Engineer: The target is the ribonuclease P protein component from Planctomycetota.

Target sequence: MPTFPQTHRMKAPAAFDRAYARRKSAADGVLVVYAVENGLPHPRLGCSVSRKAGGAVVRNRVKRLYREAFRLEQGQLPAGVDLVLIPRAGGPPTLAAVRASLVALARQAARKLGPPKGAV

Starting minibinder: MSEKEKKEIIDLIEYLNGMEADDEFMRELAIRLLIFDFLENNSKEQIQFMMDELKKDPEYKELLKIFEEVLNAYLQ

Structure prediction before any mutation:
């Protein structure tokens, strides 16, 4: 088995301790957005959709919708956070609705975090 | 605990066990955030019930490990 360099793979418990301490969320009728401090100069998108949320077609449509919204709005999203999107019940809304909610909720969650702490 | 509360926790376990993402780090992050929220919003009795249910089935071995890690962080 090859070894995993420390720079390539962080130890799982330590990698997530910052997320627990530096997370906030916001939600509306369209989606839930977690903003988790990531220490990077840009946002990253996380889409996680449970098999309990629907069949493969529905889940793939939701994931595609969220990726497209992120691509289109990336310049308006807060830097320095991972944005984890969780769908609301009732299936995916329009692309326009997701784009608006993503931007608004990401900004709300990031503002609750405030300036980066421990970002040395 | 009511039977309704037990069902809600079992449903949550199945939801978490079914979580998928293109990136394993992001999958684990989503699971951990949801567990942390569960811990913040539920009683010690409900938390113990979830842990006991996870221990019953080897299918949940990875999820149990994650749950225990999040619980340790939460109690810090």
């Amino acid at each position: 088995m090859p070894t995993f360099p420390q720079t390539h793979r962080m130890k799982a418990p330590a990698a997530f301790d910052r997320a627990y301490a530096r997370r906030k969320s916001a939600a509306d009728g369209v989606l839930v957005v977690y903003a988790v401090e990531n220490g990077l100069p840009h946002p990253r998108l996380g889409c996680s959709v449970s098999r309990k949320a629907g069949g493969a077609v529905v889940r793939n449509r939701v994931k595609r919708l969220y990726r497209e919204a992120f691509r289109l709005e990336q310049g308006q999203l807060p830097a320095g956070v991972d944005l984890v999107l969780i769908p609301r019940a009732g299936g995916p809304p329009t692309l326009a609705a997701v784009r608006a909610s993503l931007v608004a909720l990401a900004r709300q969650a990031a503002r609750k975090l405030g300036p980066p702490k421990g970002a040395v | 605990m009511s039977e309704k509360e037990k069902k809600e926790i079992i449903d949550l376990i199945e939801y978490l066990n079914g979580m998928e993402a293109d990136d394993e780090f992001m999958r684990e992050l989503a699971i951990r955030l949801l567990i942390f929220d569960f811990l913040e919003n539920n009683s010690k009795e409900q938390i113990q019930f979830m842990m006991d249910e996870l221990k019953k089935d080897p299918e949940y071995k990875e999820l149990l490990k994650i749950f225990e890690e999040v619980l340790n962080a939460y109690l810090q």

Analyst: Every structure and every effect on binding here comes from computation rather than experiment.

Engineer: What do you predict for target engagement with E20R and R27F?

Analyst: Probably far weaker engagement. The binder's loop residue Glu20 forms salt bridges with target Arg51 and Arg59, while its Arg27 has no lasting contact. The variant cannot be placed reliably. Putting a positive charge beside those arginines is the likely problem, though the substitutions are not separated.

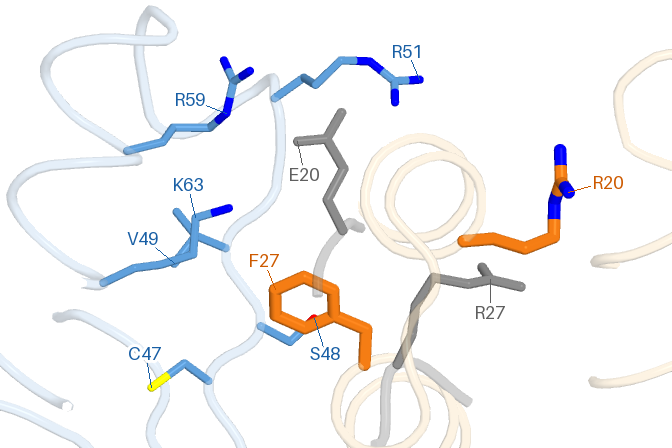
E20R and R27F near target Arg51 and Arg59, with old side chains in gray, new ones in orange and target residues in blue. Each close-up shows one of several predicted models, with close polar atoms joined by dashes; a bond that most other predictions lack is treated as absent in the text.

Engineer: What would you anticipate from E14G with M19I?

Analyst: A predicted decline. In the parent, Glu14 of the first helix pairs with target Lys52, and loop residue Met19 lies against target Ser48 and Ser50. The new arrangement is uncertain, but glycine gives up the charge and tends to loosen helices, while branched isoleucine may fit the loop poorly.

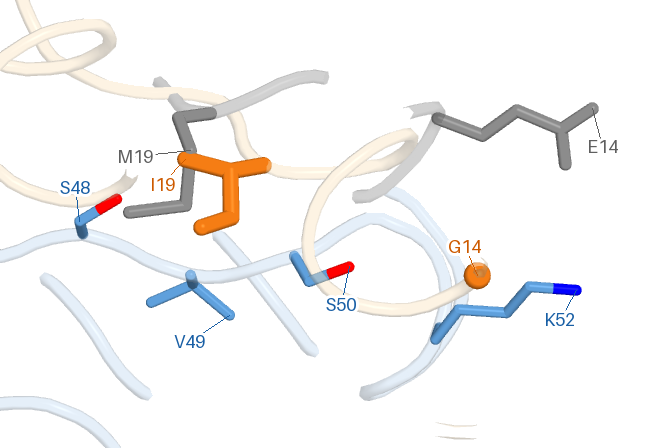
E14G and M19I beside target Ser48, Ser50 and Lys52.

Engineer: Is L34Y bad news for binding?

Analyst: Yes, the prediction is very bad news. The binder's Leu34, in its second helix, only grazes the target's Tyr34, and no dependable complex emerges after the substitution. So light a contact hardly explains the loss; perhaps the larger, more polar ring has no room.

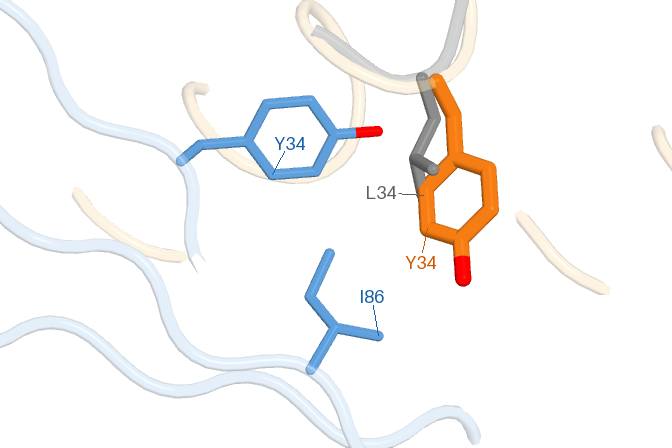
L34Y near the target's Tyr34 and Ile86.

Engineer: Would F25D with A30L make the binder better?

Analyst: Probably not; it looks far worse. On the parent's second helix, Phe25 rests against target Phe16, and Ala30 just brushes target Ser48 and Val84. The variant's position is unresolved. Aspartate replaces an aromatic contact with a charge, and leucine may crowd the target's strands, so either could be responsible.

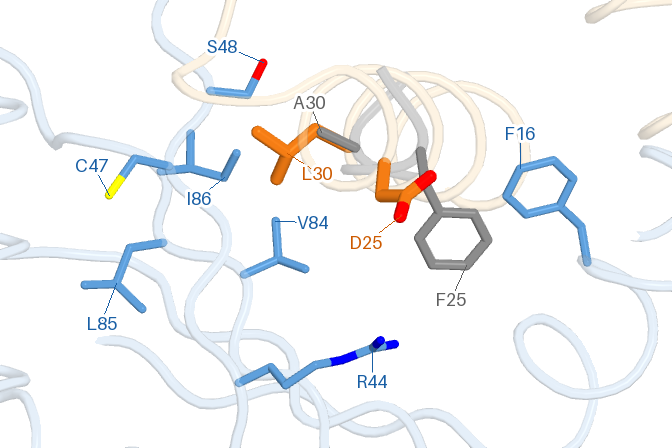
F25D and A30L with target Phe16, Ser48 and Val84.

Engineer: Is complex formation favoured or disfavoured by E20Q with L29Y?

Analyst: Disfavoured, according to the prediction, with no trustworthy geometry. Glutamine keeps the shape of binder Glu20 but lacks the charge that attracts target Arg51 and Arg59. Binder Leu29 sits against target Phe16, where a bulkier tyrosine might also do harm.

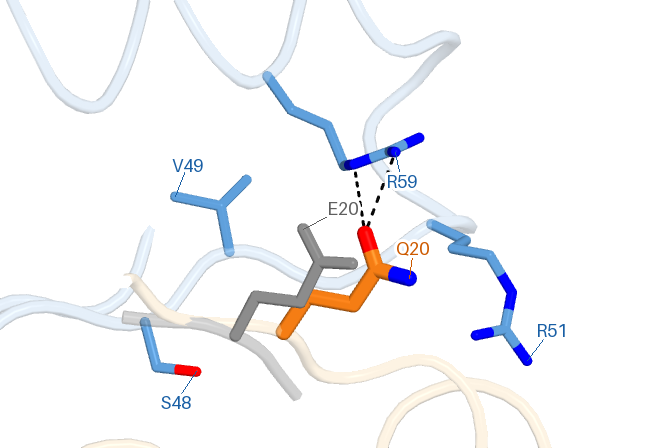
E20Q beside target Arg51 and Arg59.

Engineer: Does the variant with E20M and D22Q enhance binding?

Analyst: No, it greatly reduces predicted binding. The parent's loop offers Glu20 to target Arg51 and Arg59, and Asp22 to target Arg67. The variant's contacts cannot be read with confidence, but neutralising both acids plausibly removes much of the attraction to this basic patch.

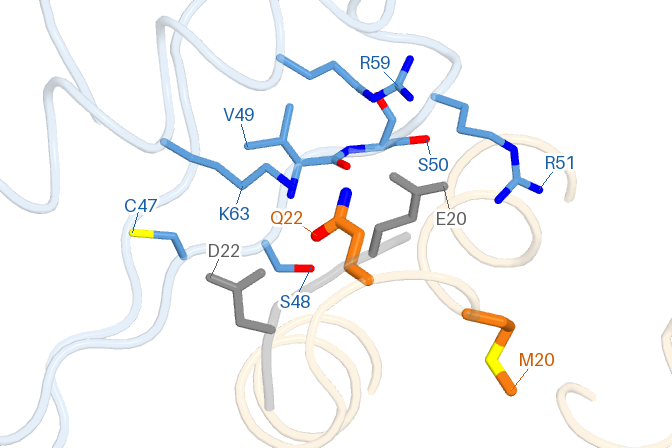
E20M and D22Q near target Arg51, Arg59 and Lys63.

Engineer: What follows for engagement from E20Y and A21L?

Analyst: Probably much weaker engagement, again without a settled placement. Tyrosine cannot make the salt bridges of binder Glu20, and leucine adds bulk where binder Ala21 nestles against target Ser48. Every replacement of Glu20 so far fares badly, which suggests the acid matters, although each comes with another substitution.

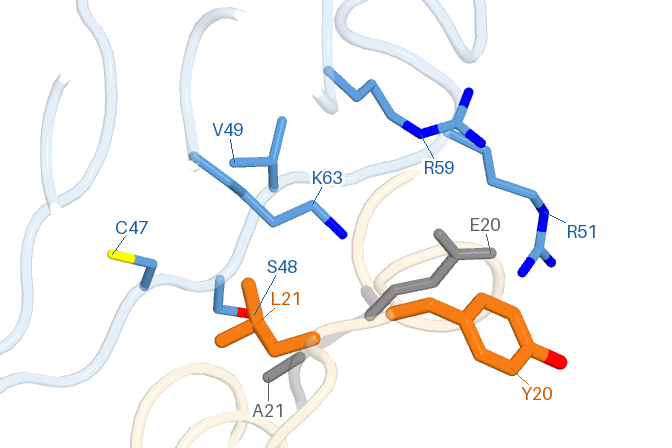
E20Y and A21L with target Ser48, Arg51 and Arg59.

Engineer: What outcome would you expect from Y15I?

Analyst: Essentially no predicted change, so the parent stays. Binder Tyr15, in the first helix, leans on target Ser50 and makes a backbone hydrogen bond with it. Isoleucine instead makes a backbone bond with target Ser48 and touches target Ile86. The binder gains salt bridges from Asp11 to target Lys52 and from Glu20 to target Lys63, but loses Gly18's backbone bond to target Arg51 and some nearby packing. The trades appear to cancel.

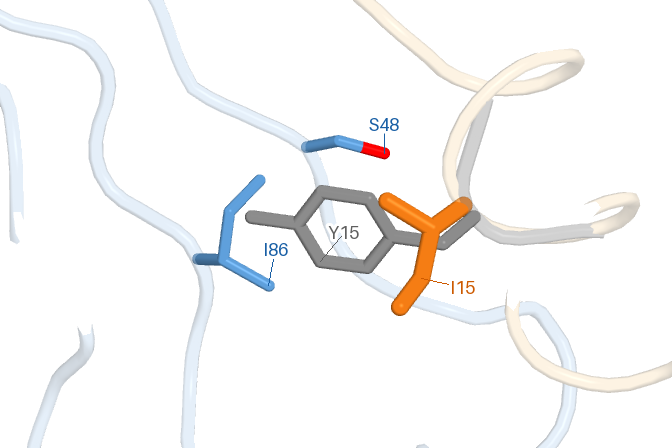
Y15I beside target Ser48 and Ile86.

Engineer: Is A21S with D22E bad news for the binder?

Analyst: No, it is predicted to be good news, and this becomes the parent. Binder Ser21 keeps alanine's contact with target Ser48 and adds a hydrogen bond to the backbone of target Cys47. Binder Glu22 retains the salt bridge to target Arg67, although Glu20 loses its backbone bond to target Ser48. A small hydroxyl seems well suited to this strand, but the longer acid may contribute too.

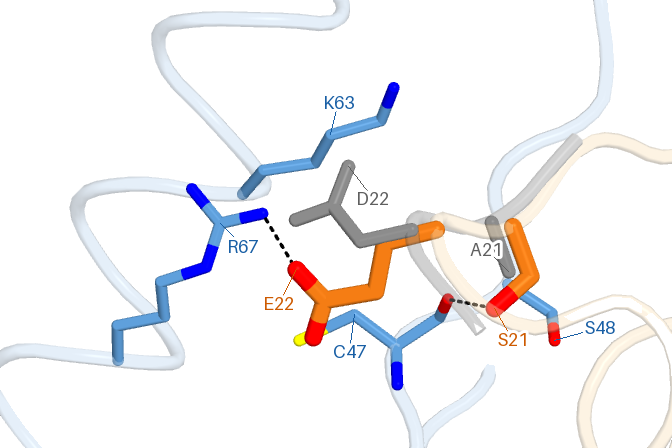
A21S and D22E with target Cys47, Ser48 and Arg67.

Engineer: Would M26F with F36W make the binder better?

Analyst: Probably, yes, and both carry forward. Binder Met26 lies over target Gly46; phenylalanine also reaches target Arg44 and Asp82 and makes a backbone hydrogen bond with target Ser48. A flat ring may suit the space that glycine leaves open. Farther along the second helix, Trp36 keeps phenylalanine's contacts with target Tyr20 and Arg23, while binder Asp37 loses its salt bridge to that arginine. Neither substitution can take the credit alone.

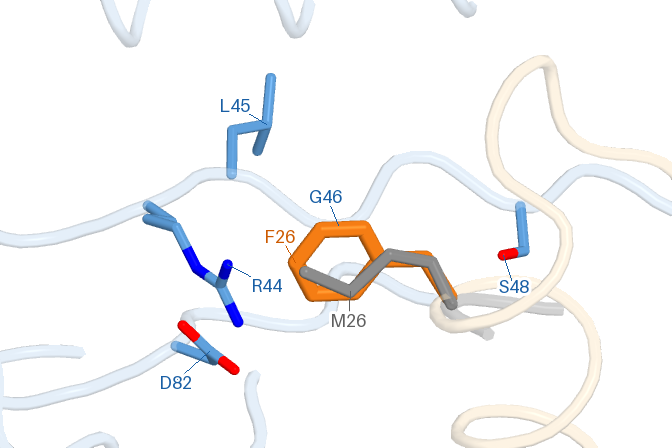
M26F near target Arg44, Gly46, Ser48 and Asp82.

Engineer: Do G18L and F26H favour or disfavour the complex?

Analyst: They strongly disfavour it in the prediction, which finds no reliable fit. Binder Gly18 ends the first helix with a backbone-to-backbone hydrogen bond to target Arg51, and leucine may obstruct that close approach. Histidine is smaller and more polar than binder Phe26, so it may cover the surface around target Gly46 less well.

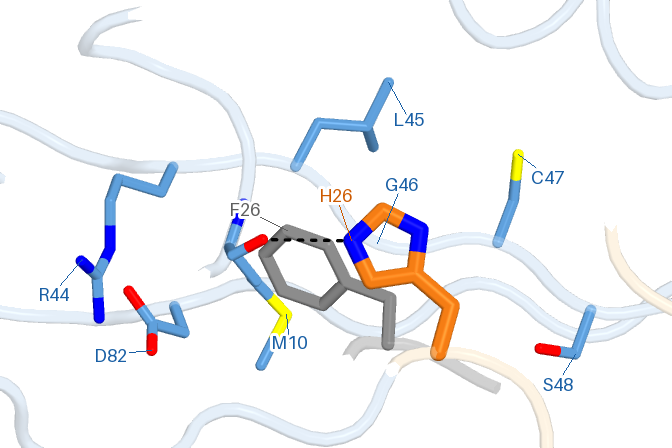
F26H near target Arg44, Gly46 and Asp82.

Engineer: Does Y15W enhance binding?

Analyst: Yes, it enhances predicted binding and joins the parent. Tryptophan preserves tyrosine's backbone bond and contact with target Ser50, then extends to target Lys52, Ala53 and Arg88. Its broad ring probably suits the long lysine and arginine side chains. The second helix also changes contacts: binder Ala30 and Leu34 now meet target Ile86, while binder Leu33 leaves target Val36 and Val84.

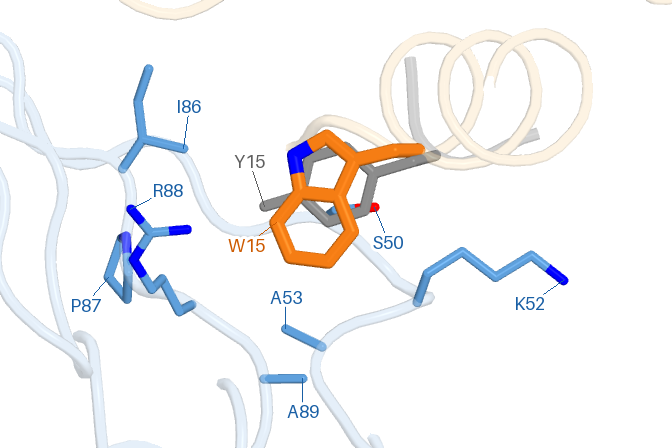
Y15W among target Ser50, Lys52, Ala53 and Arg88.

Engineer: What is the consequence of L33T for engagement?

Analyst: Probably far weaker engagement. Binder Leu33, midway along the second helix, fits against the target's Ala19 and Tyr34. With threonine, the predicted complex is too uncertain to interpret. A shorter, polar side chain that is less comfortable in helices likely leaves this hydrophobic spot poorly filled.

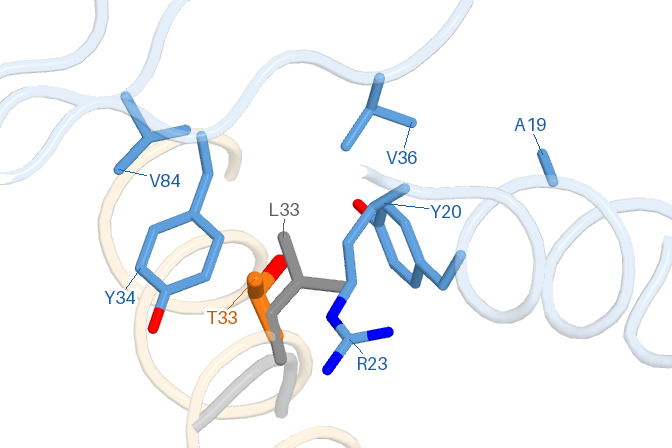
L33T beside the target's Ala19 and Tyr34.

Engineer: What would you anticipate from Y60F with K65E?

Analyst: Essentially no change in the prediction, so neither is kept. Binder position 60 is in a loop and position 65 in the fourth helix, and neither holds a steady target contact before or after. Binder Asn17 loses a backbone bond to target Arg51, apparently at little cost.

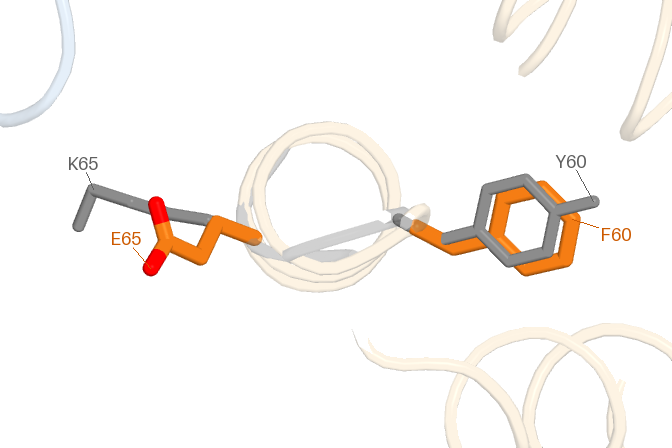
Y60F and K65E, with no target residue close enough to draw.

Engineer: Is A30V with L34S bad news for binding?

Analyst: Yes, it is predicted to be very bad news. Binder Val30 keeps alanine's contact with target Ile86 and adds target Ser48, but Ser34 loses leucine's hold on the target's Tyr34 and Ile86. Binder Arg32 also loses its hydrogen bond to target Tyr20, and binder Trp15 parts from target Arg88. Lost hydrophobic packing is a plausible cause, though crowding by valine remains possible.

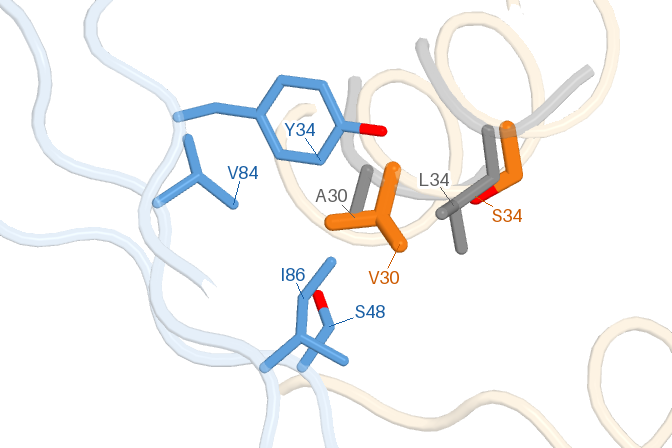
A30V and L34S with the target's Tyr34, Ser48 and Ile86.

Engineer: Would W15E with A73D make the binder better?

Analyst: Probably not; it looks worse. Binder Glu15 keeps the backbone bond to target Ser50 and forms a salt bridge with target Arg88, but gives up tryptophan's broad packing. In the fourth helix, Asp73 still touches target Tyr20, as alanine does, but brings a negative charge near target Asp17. Lost packing, repulsion or both may outweigh the new attractions, which include binder Asp11 pairing with target Lys52.

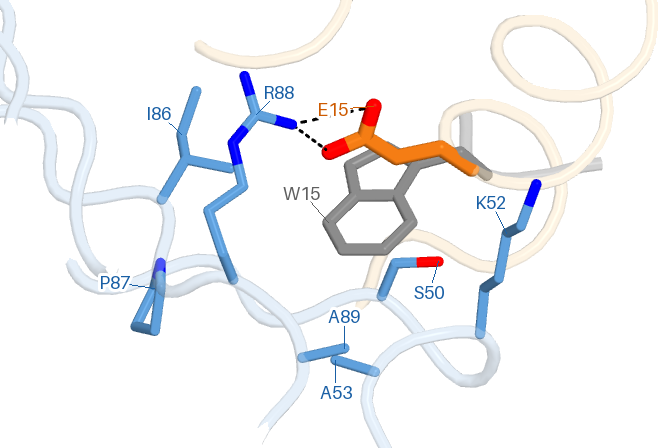
W15E among target Ser50, Lys52, Ala53 and Arg88.

Engineer: Is complex formation favoured or disfavoured by L34E?

Analyst: Strongly disfavoured, as modelled. Glutamate still reaches target Ile86 but loses leucine's contact with the target's Tyr34, and binder Trp15 shifts from target Arg88 to Pro87. A charge against this hydrophobic surface is probably costly. Taken with the tyrosine and serine variants, this suggests that the position needs both leucine's size and its nonpolar character.

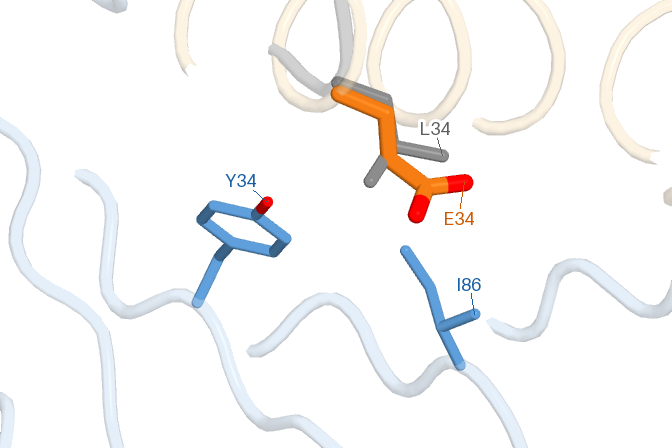
L34E beside the target's Tyr34 and Ile86.

Engineer: Does the variant with E14R and R32L enhance binding?

Analyst: No, it sharply reduces predicted binding. Binder Arg14 still touches target Lys52, but a like charge replaces the salt bridge. In the second helix, Arg32 lies along target Phe16 and Tyr20 and hydrogen-bonds to the tyrosine; leucine touches target Ala15 and Phe16 but loses Tyr20 altogether. Binder Phe25 also leaves target Phe16. Either substitution could drive the decline.

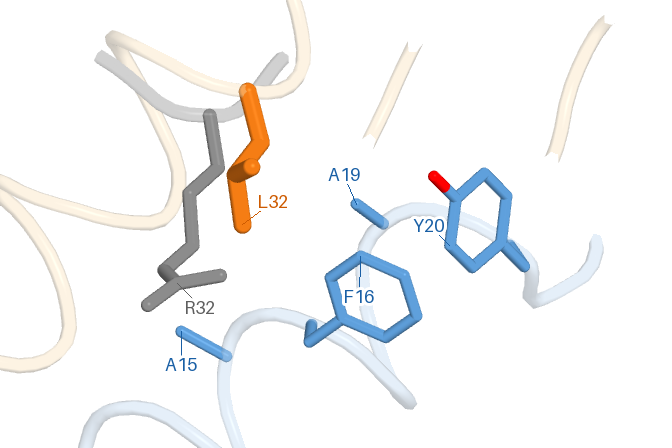
R32L near target Ala15, Phe16 and Tyr20.

Engineer: Which design is best overall?

Analyst: The parent carrying Y15W, A21S, D22E, M26F and F36W. It is predicted to bind far better than the starting design, and its interface is modelled with confidence.

Final sequence: MSEKEKKEIIDLIEWLNGMESEDEFFRELAIRLLIWDFLENNSKEQIQFMMDELKKDPEYKELLKIFEEVLNAYLQ

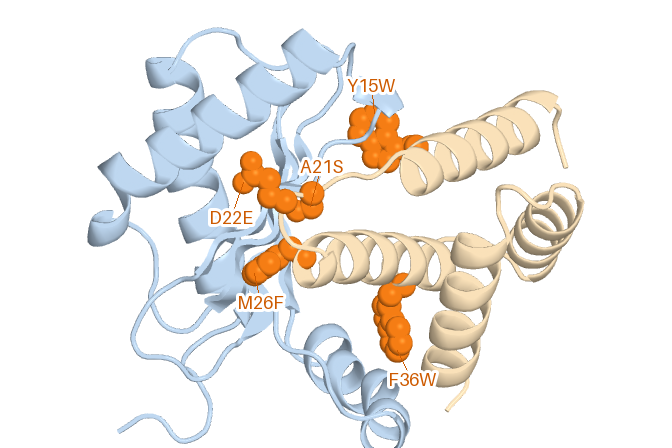
The whole final complex, with the target in pale blue, the binder in pale orange and side chains that differ from the start as orange spheres.

Engineer: What does this target want from a binder?

Analyst: The predictions favour acids facing its basic residues: binder Glu14 at target Lys52, Glu20 at target Arg51 and Arg59, and Glu22 at target Arg67. Around that acidic loop, they favour glycine at binder position 18 and a small serine at 21, which allow close hydrogen bonds to the target's backbone, and a broad tryptophan at 15.

Along the binder's second helix, they favour aromatics at 25, 26 and 36, alanine at 30, and leucines at 29, 33 and 34. These cover the target's Phe16, Tyr20, Tyr34, Gly46, Val84 and Ile86. Binder Arg32 adds a hydrogen bond to target Tyr20, and binder Asp37 and Glu40 pair with target Arg23 in the final model.

The predictions argue against removing or reversing the acids at binder positions 14, 20 and 22, enlarging the small residues with leucine, placing an acid near target Asp17, and making the hydrophobic face polar. Much of that rests on paired substitutions. The clearest evidence from single substitutions favours tryptophan at binder position 15 and leucine at both 33 and 34.